The target is a putative two-component response regulator from Gordonia.

Target sequence: MSTAPLIVCVDDQREVGSALLRDLEPLTSHFTIVDCTSAAEAWEELEDADSHGRPIALLICDHLMPVETGVEFLTRVRSDFRFRGVHSILLTGMATQADTIEAINAAHLDRYVSKPWDPQRLLTVVEEELTRWVLESGLPTDRFEGCLAGDVIMRESWRDGTELRP

Starting binder sequence: MPPRVEPFGDGYIIITDDGLYIVADRSDPDRLTAIRWNPDPKENEARVERYTLAELRRRMPEEYRRLRPAIEEAVRLARQ

This is the structural model for those sequences.
Amino acid sequence: MSTAPLIVCVDDQREVGSALLRDLEPLTSHFTIVDCTSAAEAWEELEDADSHGRPIALLICDHLMPVETGVEFLTRVRSDFRFRGVHSILLTGMATQADTIEAINAAHLDRYVSKPWDPQRLLTVVEEELTRWVLESGLPTDRFEGCLAGDVIMRESWRDGTELRP
Amino acid sequence: MPPRVEPFGDGYIIITDDGLYIVADRSDPDRLTAIRWNPDPKENEARVERYTLAELRRRMPEEYRRLRPAIEEAVRLARQ
Repeated sequence: MSTAPLIVCVDDQREVGSALLRDLEPLTSHFTIVDCTSAAEAWEELEDADSHGRPIALLICDHLMPVETGVEFLTRVRSDFRFRGVHSILLTGMATQADTIEAINAAHLDRYVSKPWDPQRLLTVVEEELTRWVLESGLPTDRFEGCLAGDVIMRESWRDGTELRP
Repeated sequence: MPPRVEPFGDGYIIITDDGLYIVADRSDPDRLTAIRWNPDPKENEARVERYTLAELRRRMPEEYRRLRPAIEEAVRLARQ
């Protein structure tokens, strides 16, 4: 239980956090999902997980939040060596593609998804990022059956060029 | 349309007509950020990956071959 990797959702609107928990519920078989209403609350969750040796797989963060924006928060997380391996999704309703590309570059995001989202598409995107995180962490993919994207597993194995030959 | 290299933040961005953007940041010009934008307006999303030049060539070989002159220019400009 306490060893399940963590997914942290950050959005100051409670209804958005509730929708995320609902739409990502299938992942709870192998991941723990927490929702936070501020960057400060999310940072406390990250530090608590780190202090207990709990893996942190993914941050899903809105941009427009009081005090510390999602881009500012994710930039801070990326600059901390304890959390450099954490994957990130910015989930926001930004107005232009150019603004979004700037945010992606500034925060070193792994994914961007606009609000509102299609629930099934969001689940697919999250499964893809969790799969990349599992592979990068060297964890066995069969430990997370039902929560990973099989096409990403196949693609990443092929791209690494399974160099083991008989 | 040929890819364009333009200033972007503290670096340079390569803009293509198929939703791929590649950023060379001045702070680390040998590690590129590839942003692939989903062209479907109902799925307004982007996938982001960061690669060294060697990784980009290995993982995106067709894009690398097509974009090589623009990538080399963006990296050269970012190093200045």

All structures and effects on binding described here were computed by a model, not measured in a laboratory.

The first candidate made the binder substitutions p.Asp25Asn + p.Glu43Ala, both in loops. Asp25 had only grazed the target's Asn105, while Glu43 had formed a salt bridge with the target's Arg121. The candidate came out ahead in the prediction and became the parent, the design on which further substitutions were made. Asn25 hydrogen-bonded to Asn105, Ala43 brushed the target's Ser114, and binder Trp37 lost contact with target Ile101. An amide can both donate and accept hydrogen bonds, which may have suited Asn105 well enough to offset the lost salt bridge.

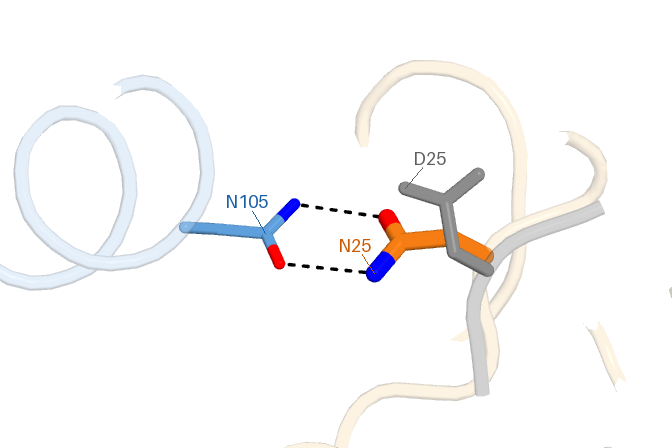
p.Asp25Asn beside target Asn105, with the old side chain gray, the new one orange and target residues blue. Here and below, any dashes link polar atoms that lie close in one sampled model; a bond that most other predictions lack is treated as absent in the text.

In p.Asn44Trp + p.Arg47Lys, the loop residue Asn44 had been hydrogen-bonded to target Ser114, including backbone to backbone. Arg47, in binder strand 5, had rested against target Arg111, near other positive charges. This pair was inferior to the parent by the score. Lys47 kept the like-charge crowding, and Trp44 touched Ser114 without the hydrogen bonds. The bulky indole may have disturbed the backbone pairing.

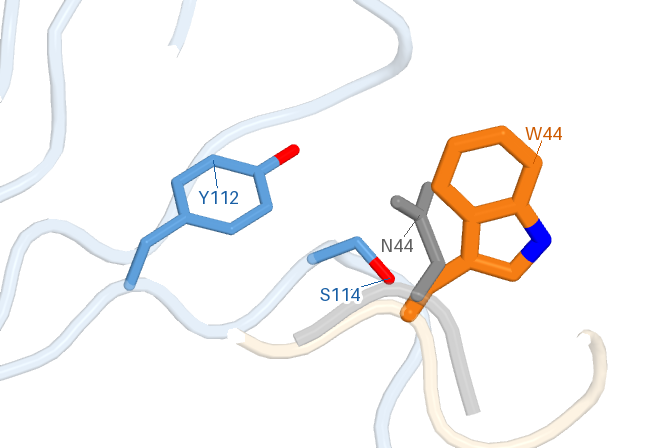
p.Asn44Trp with target Tyr112 and Ser114.

The substitutions p.Arg58Glu + p.Arg59Phe fell in binder helix 1. Arg58 had no lasting contact, whereas Arg59 had formed salt bridges with target Glu156 and Glu163. The prediction put this candidate behind. Glu58 skimmed target Arg165, and Phe59 lay against target Arg159. Losing a positive charge beside acidic partners was a plausible cause.

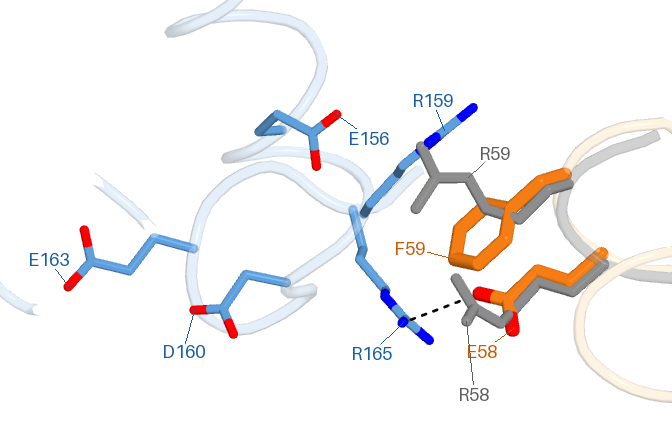
p.Arg58Glu and p.Arg59Phe with target Glu156, Arg159, Asp160, Glu163 and Arg165.

Next came p.Ile13Val + p.Trp37Phe + p.Arg59Asn. Ile13, in strand 2, had lightly touched target Ile101; Trp37, in strand 4, had lain against target Gln97, Thr100 and Tyr112; and Arg59 had held its salt bridges. By the score, the result was inferior. Val13 fell short of the target, Phe37 exchanged Tyr112 for Ile101, and Asn59 only grazed target Arg159. The missing salt bridges were again suspect, though the smaller hydrophobic side chains could also have contributed.

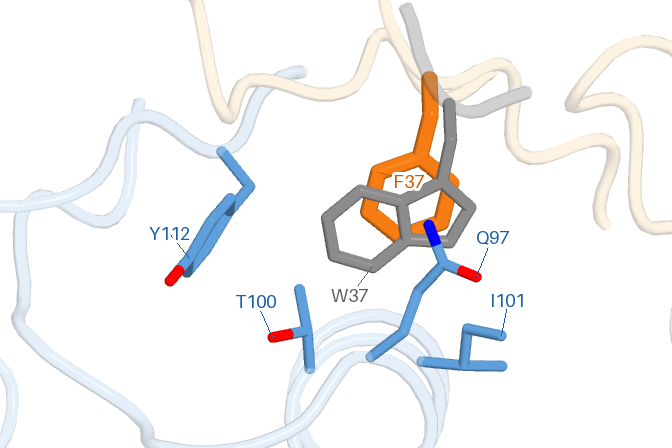
p.Trp37Phe with target Gln97, Thr100, Ile101 and Tyr112.

Both substitutions in p.Ala46Gly + p.Glu49Tyr lay in strand 5. Ala46 had paired its backbone with target Tyr112, and Glu49 had made marginal contact with target Arg132. The candidate came out far behind, and the model could not place it reliably on the target. There were thus no new contacts to interpret, but glycine's flexibility may have loosened the pairing between binder and target strands.

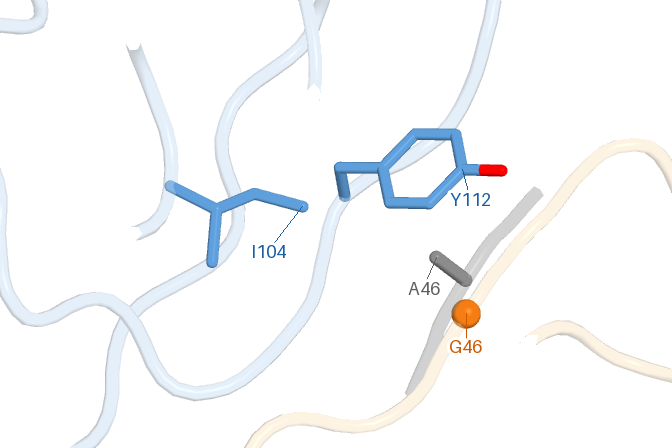
p.Ala46Gly with target Ile104 and Tyr112.

The candidate p.Asn25Arg + p.Glu45Leu + p.Arg58Asn replaced the hydrogen-bond partner of target Asn105, a strand 5 glutamate that had bridged to target Arg111 and Arg121, and an arginine without a regular partner. It proved far inferior by the score, with no dependable binding arrangement. Leucine cannot balance arginine charges, and the long Arg25 may have fitted poorly where an amide had served. Either could have been responsible.

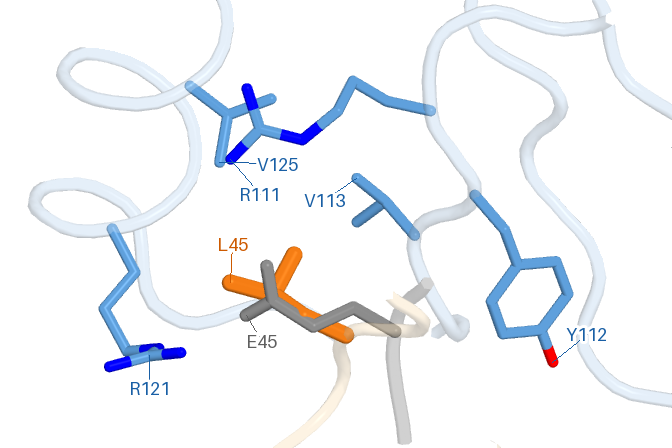
p.Glu45Leu with target Arg111, Tyr112, Val113, Arg121 and Val125.

With p.Trp37Phe + p.Arg47Tyr, the residues replaced were the tryptophan against target Gln97, Thr100 and Tyr112 and the arginine against target Arg111. This candidate came out behind the parent. Tyr47 lay along target Arg111 and Arg132 and hydrogen-bonded to the latter. However, Phe37 again traded Tyr112 for Ile101, and binder Arg59 lost its salt bridge to target Glu156. Those losses may have outweighed the relief of charge repulsion.

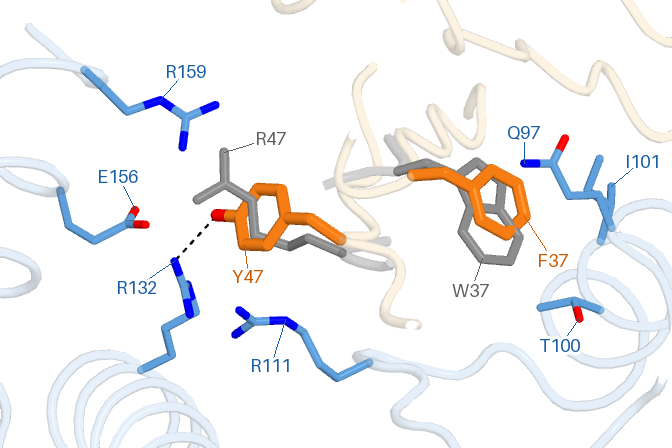
p.Trp37Phe and p.Arg47Tyr with target Gln97, Thr100, Ile101, Arg111, Arg132, Glu156 and Arg159.

The pair p.Asn44Asp + p.Val48Ala altered both ends of the paired segment. Asn44 had hydrogen-bonded to target Ser114, while Val48 had paired its backbone with target Asp110 and pressed against Ile104 and Leu109. The candidate came out far ahead in the prediction, and both substitutions were carried forward. Asp44 and Ala48 preserved the backbone bonds, although Ala48 gave up valine's side-chain contacts. Elsewhere, binder Ile13 and Ile35 settled against target Ile101, and binder Thr33 hydrogen-bonded to target Asn105, which binder Phe8 no longer touched. A smaller residue at 48 may have let the binder's sheet sit closer to the target helix, and Asp44 may have suited the nearby positive charge. Their contributions could not be separated.

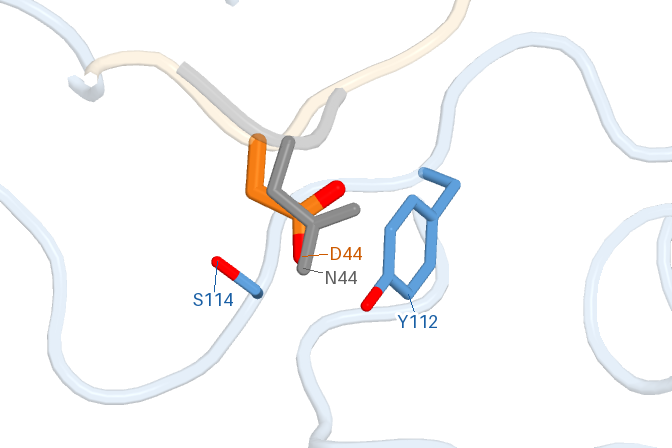
p.Asn44Asp with target Tyr112 and Ser114.

On this new parent, p.Ala46Gln + p.Arg59Gln replaced an alanine that both paired with and nestled against target Tyr112, and an arginine that contacted target Glu156 and Arg159. The score marked it as far inferior, and its position on the target was uncertain. Glutamine was possibly too long for the space at 46, and it also removed the charge at 59.

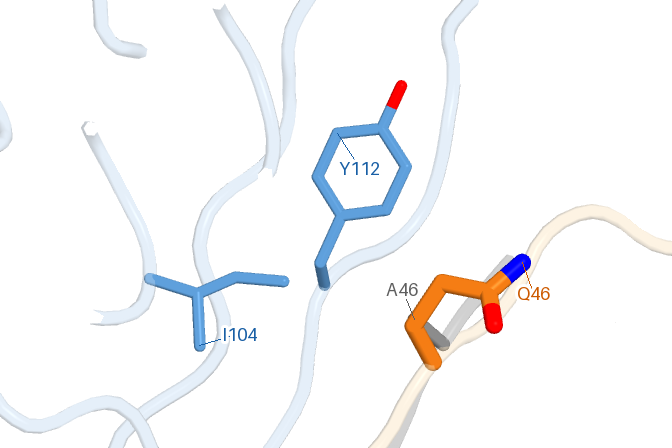
p.Ala46Gln with target Ile104 and Tyr112.

In p.Thr16Gly + p.Trp37Phe + p.Arg79Lys, neither Thr16, in a loop, nor Arg79, in helix 2, had held on to the target. Trp37 had touched target Gln97, Thr100, Ile101 and Tyr112. The candidate fell far behind in the prediction. Gly16 and Lys79 stayed clear of the interface, while Phe37 exchanged Gln97 for Ile104. The binder also lost the contact of Ile13 with Ile101, the hydrogen bond of Thr33 to Asn105, and the side-chain contact of Ala46 with Tyr112. Glycine might have made the binder less rigid and shifted its seating.

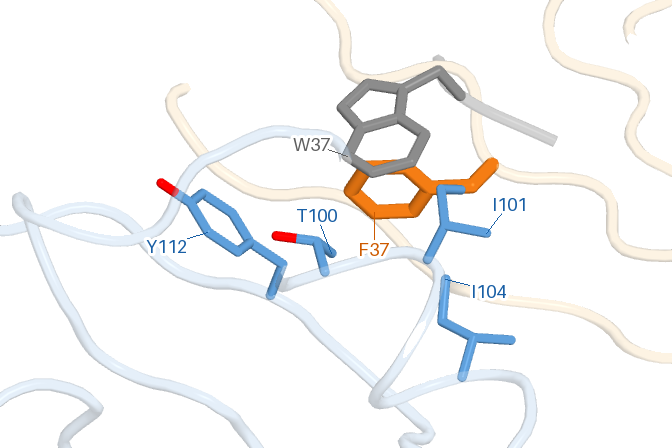
p.Trp37Phe with target Thr100, Ile101, Ile104 and Tyr112, the old binder laid onto the new pose.

The combination p.Tyr21Phe + p.Trp37Phe changed that same tryptophan and a strand 3 tyrosine, which had hydrogen-bonded to target Gln97 and leaned on Gln97 and Ile101. It came out about level with the parent, which was retained. Phe21 kept the packing without the hydrogen bond. Phe37 still touched Gln97, Thr100 and Ile101, although neither it nor binder Ala46 now lay against Tyr112. Aromatic packing therefore seemed to matter more than the hydroxyl, and p.Trp37Phe alone was unlikely to explain the preceding large drop.

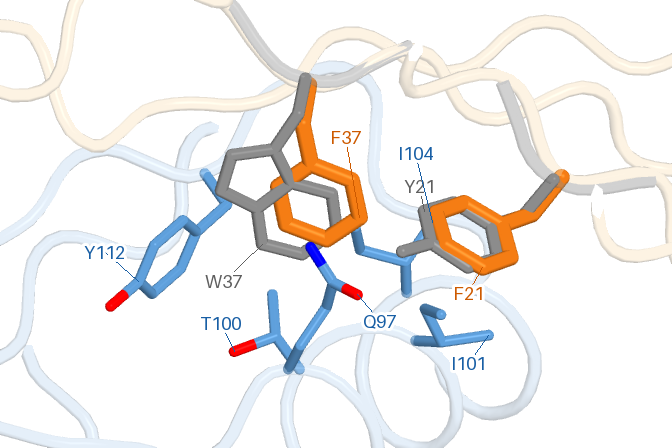
p.Tyr21Phe and p.Trp37Phe with target Gln97, Thr100, Ile101, Ile104 and Tyr112.

The substitutions p.Ile13Trp + p.Ala46Ile enlarged residues that had touched target Ile101 and Tyr112, respectively. This candidate was far inferior by the score and yielded no trustworthy complex. Either side chain could have crowded the interface. With glycine, glutamine and isoleucine all appearing in sharply weaker predictions, position 46 seemed to need something small that still supported a strand.

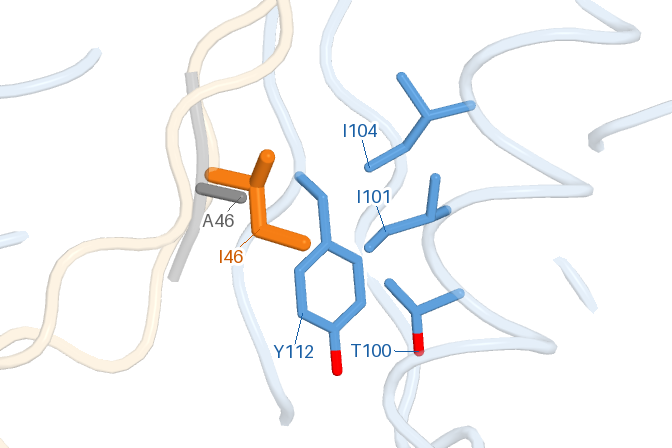
p.Ala46Ile with target Thr100, Ile101, Ile104 and Tyr112.

For p.Glu49Tyr + p.Arg79Lys, neither original residue had a persistent target contact in the parent. The prediction was essentially unchanged, and the substitutions were not kept. Neither new side chain engaged the target, though binder Asp44 gained a hydrogen bond to Tyr112 and Thr33 moved against Asn105. This tolerance pointed toward p.Ala46Gly and p.Thr16Gly as the likelier culprits in the earlier candidates that shared these substitutions.

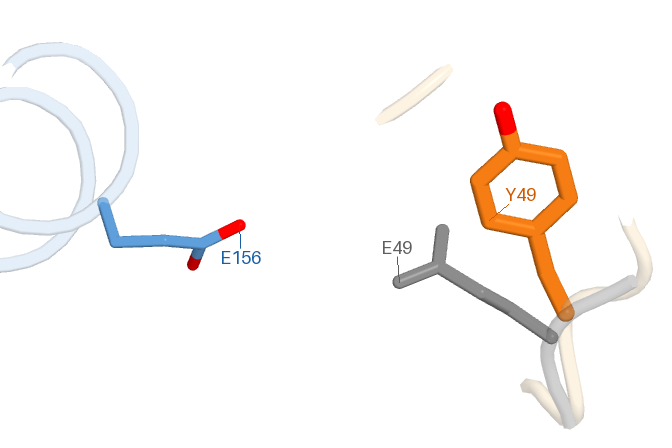
p.Glu49Tyr with target Glu156.

In p.Ala48Phe + p.Arg59Asn, Ala48 had paired its backbone with target Asp110, and Arg59 had contacted target Glu156 and Arg159. The candidate ended up far behind, without a credible docked arrangement. A phenyl ring probably overfilled the space near target Ile104 and Leu109, with the lost charge at 59 perhaps adding to the cost.

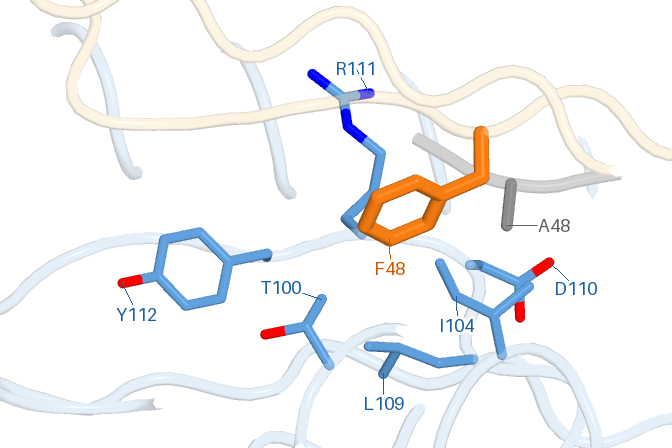
p.Ala48Phe with target Thr100, Ile104, Leu109, Asp110, Arg111 and Tyr112.

The neighboring substitutions p.Arg47Thr + p.Ala48Glu replaced an arginine lying against target Arg111 and Arg132 and the alanine paired with target Asp110. By the score they were far inferior, and the model found no convincing placement. Glu48 would have brought a negative charge close to hydrophobic side chains and to Asp110, a likely penalty. The effect of Thr47 remained unresolved.

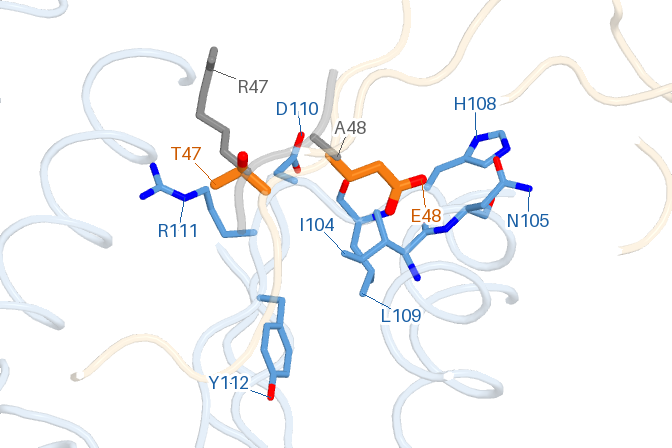
p.Arg47Thr and p.Ala48Glu with target Ile104, Asn105 and His108 through Tyr112, the variant laid onto the earlier design's pose.

Consecutive strand 5 residues changed in p.Ala48Gly + p.Glu49Arg + p.Arg50Glu. Ala48 had paired with target Asp110, Glu49 had been free, and Arg50 had hydrogen-bonded to the backbone of target His108 and Leu109. The prediction left this candidate far behind, with its binding mode unsettled. Glycine may have weakened the strand, and glutamate could not donate hydrogen bonds as arginine had.

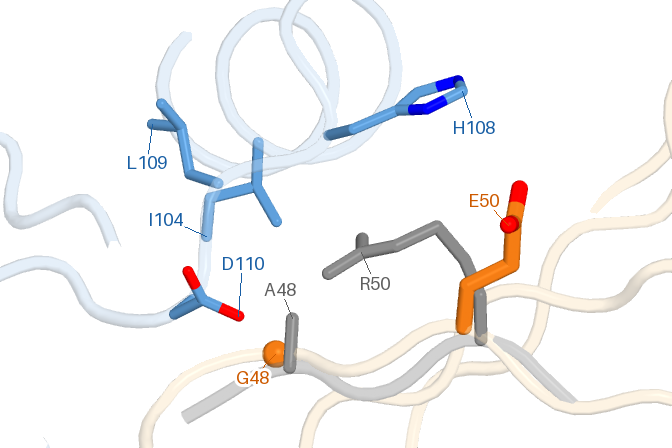
p.Ala48Gly and p.Arg50Glu with target Ile104, His108, Leu109 and Asp110, the variant laid onto the earlier design's pose.

The candidate p.Ala34Ile + p.Ala43Ile + p.Glu55Gln changed residues in strand 4, a loop and helix 1, none of which had been in sustained contact with the target. It was superior by the score and replaced the parent. Of the new side chains, only Ile43 reached the target, just brushing Arg121. Binder Asp44 gained a hydrogen bond to Tyr112 and Arg59 moved against Glu163, while Glu45 lost its salt bridge to Arg111. These contacts did not clearly explain the gain, though isoleucine's preference for strands may have steadied the binder at 34.

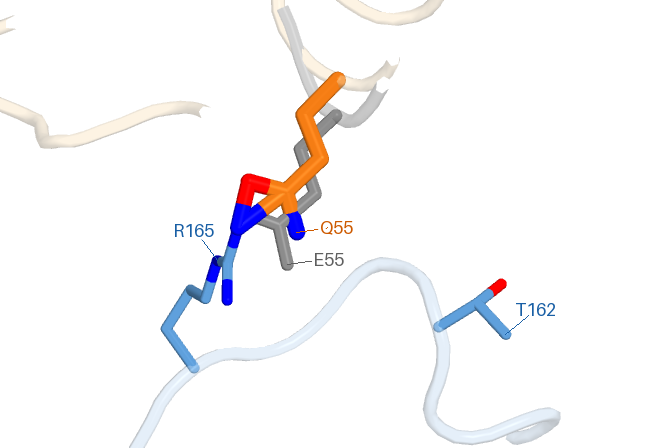
p.Glu55Gln with target Thr162 and Arg165.

That candidate was the best overall, far ahead of the starting design in the prediction and with a confidently modelled interface. Relative to the start, it carried p.Asp25Asn + p.Ala34Ile + p.Glu43Ile + p.Asn44Asp + p.Val48Ala + p.Glu55Gln.

Final binder sequence: MPPRVEPFGDGYIIITDDGLYIVANRSDPDRLTIIRWNPDPKIDEARAERYTLAQLRRRMPEEYRRLRPAIEEAVRLARQ

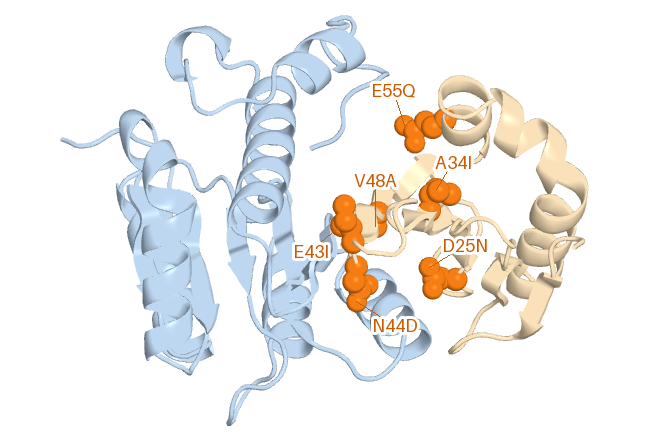
The whole final complex, with the target pale blue, the binder pale orange and side chains that differ from the start as orange spheres.

Taken together, the predictions favored a binder that paired its edge strand with the target's, joining the backbones of binder residues 44, 46 and 48 to target Ser114, Tyr112 and Asp110. Aspartate at 44 and alanine at 46 and 48 did best there. Beside the strand, binder Phe8, Ile13, Ile35 and aromatic rings at 21 and 37 covered the target helix around Ile101, while Asn25 and Thr33 offered hydrogen bonds to Asn105. The favored designs also kept Glu45 facing target Arg121, Arg50 at the target's His108 to Asp110 loop, and Arg59 near target Glu156 or Glu163. The predictions argued against glycine or large side chains at 46 and 48, a charge at 48, tryptophan at 44, and removing the charges at 45, 50 and 59, although each of these was seen only alongside other substitutions.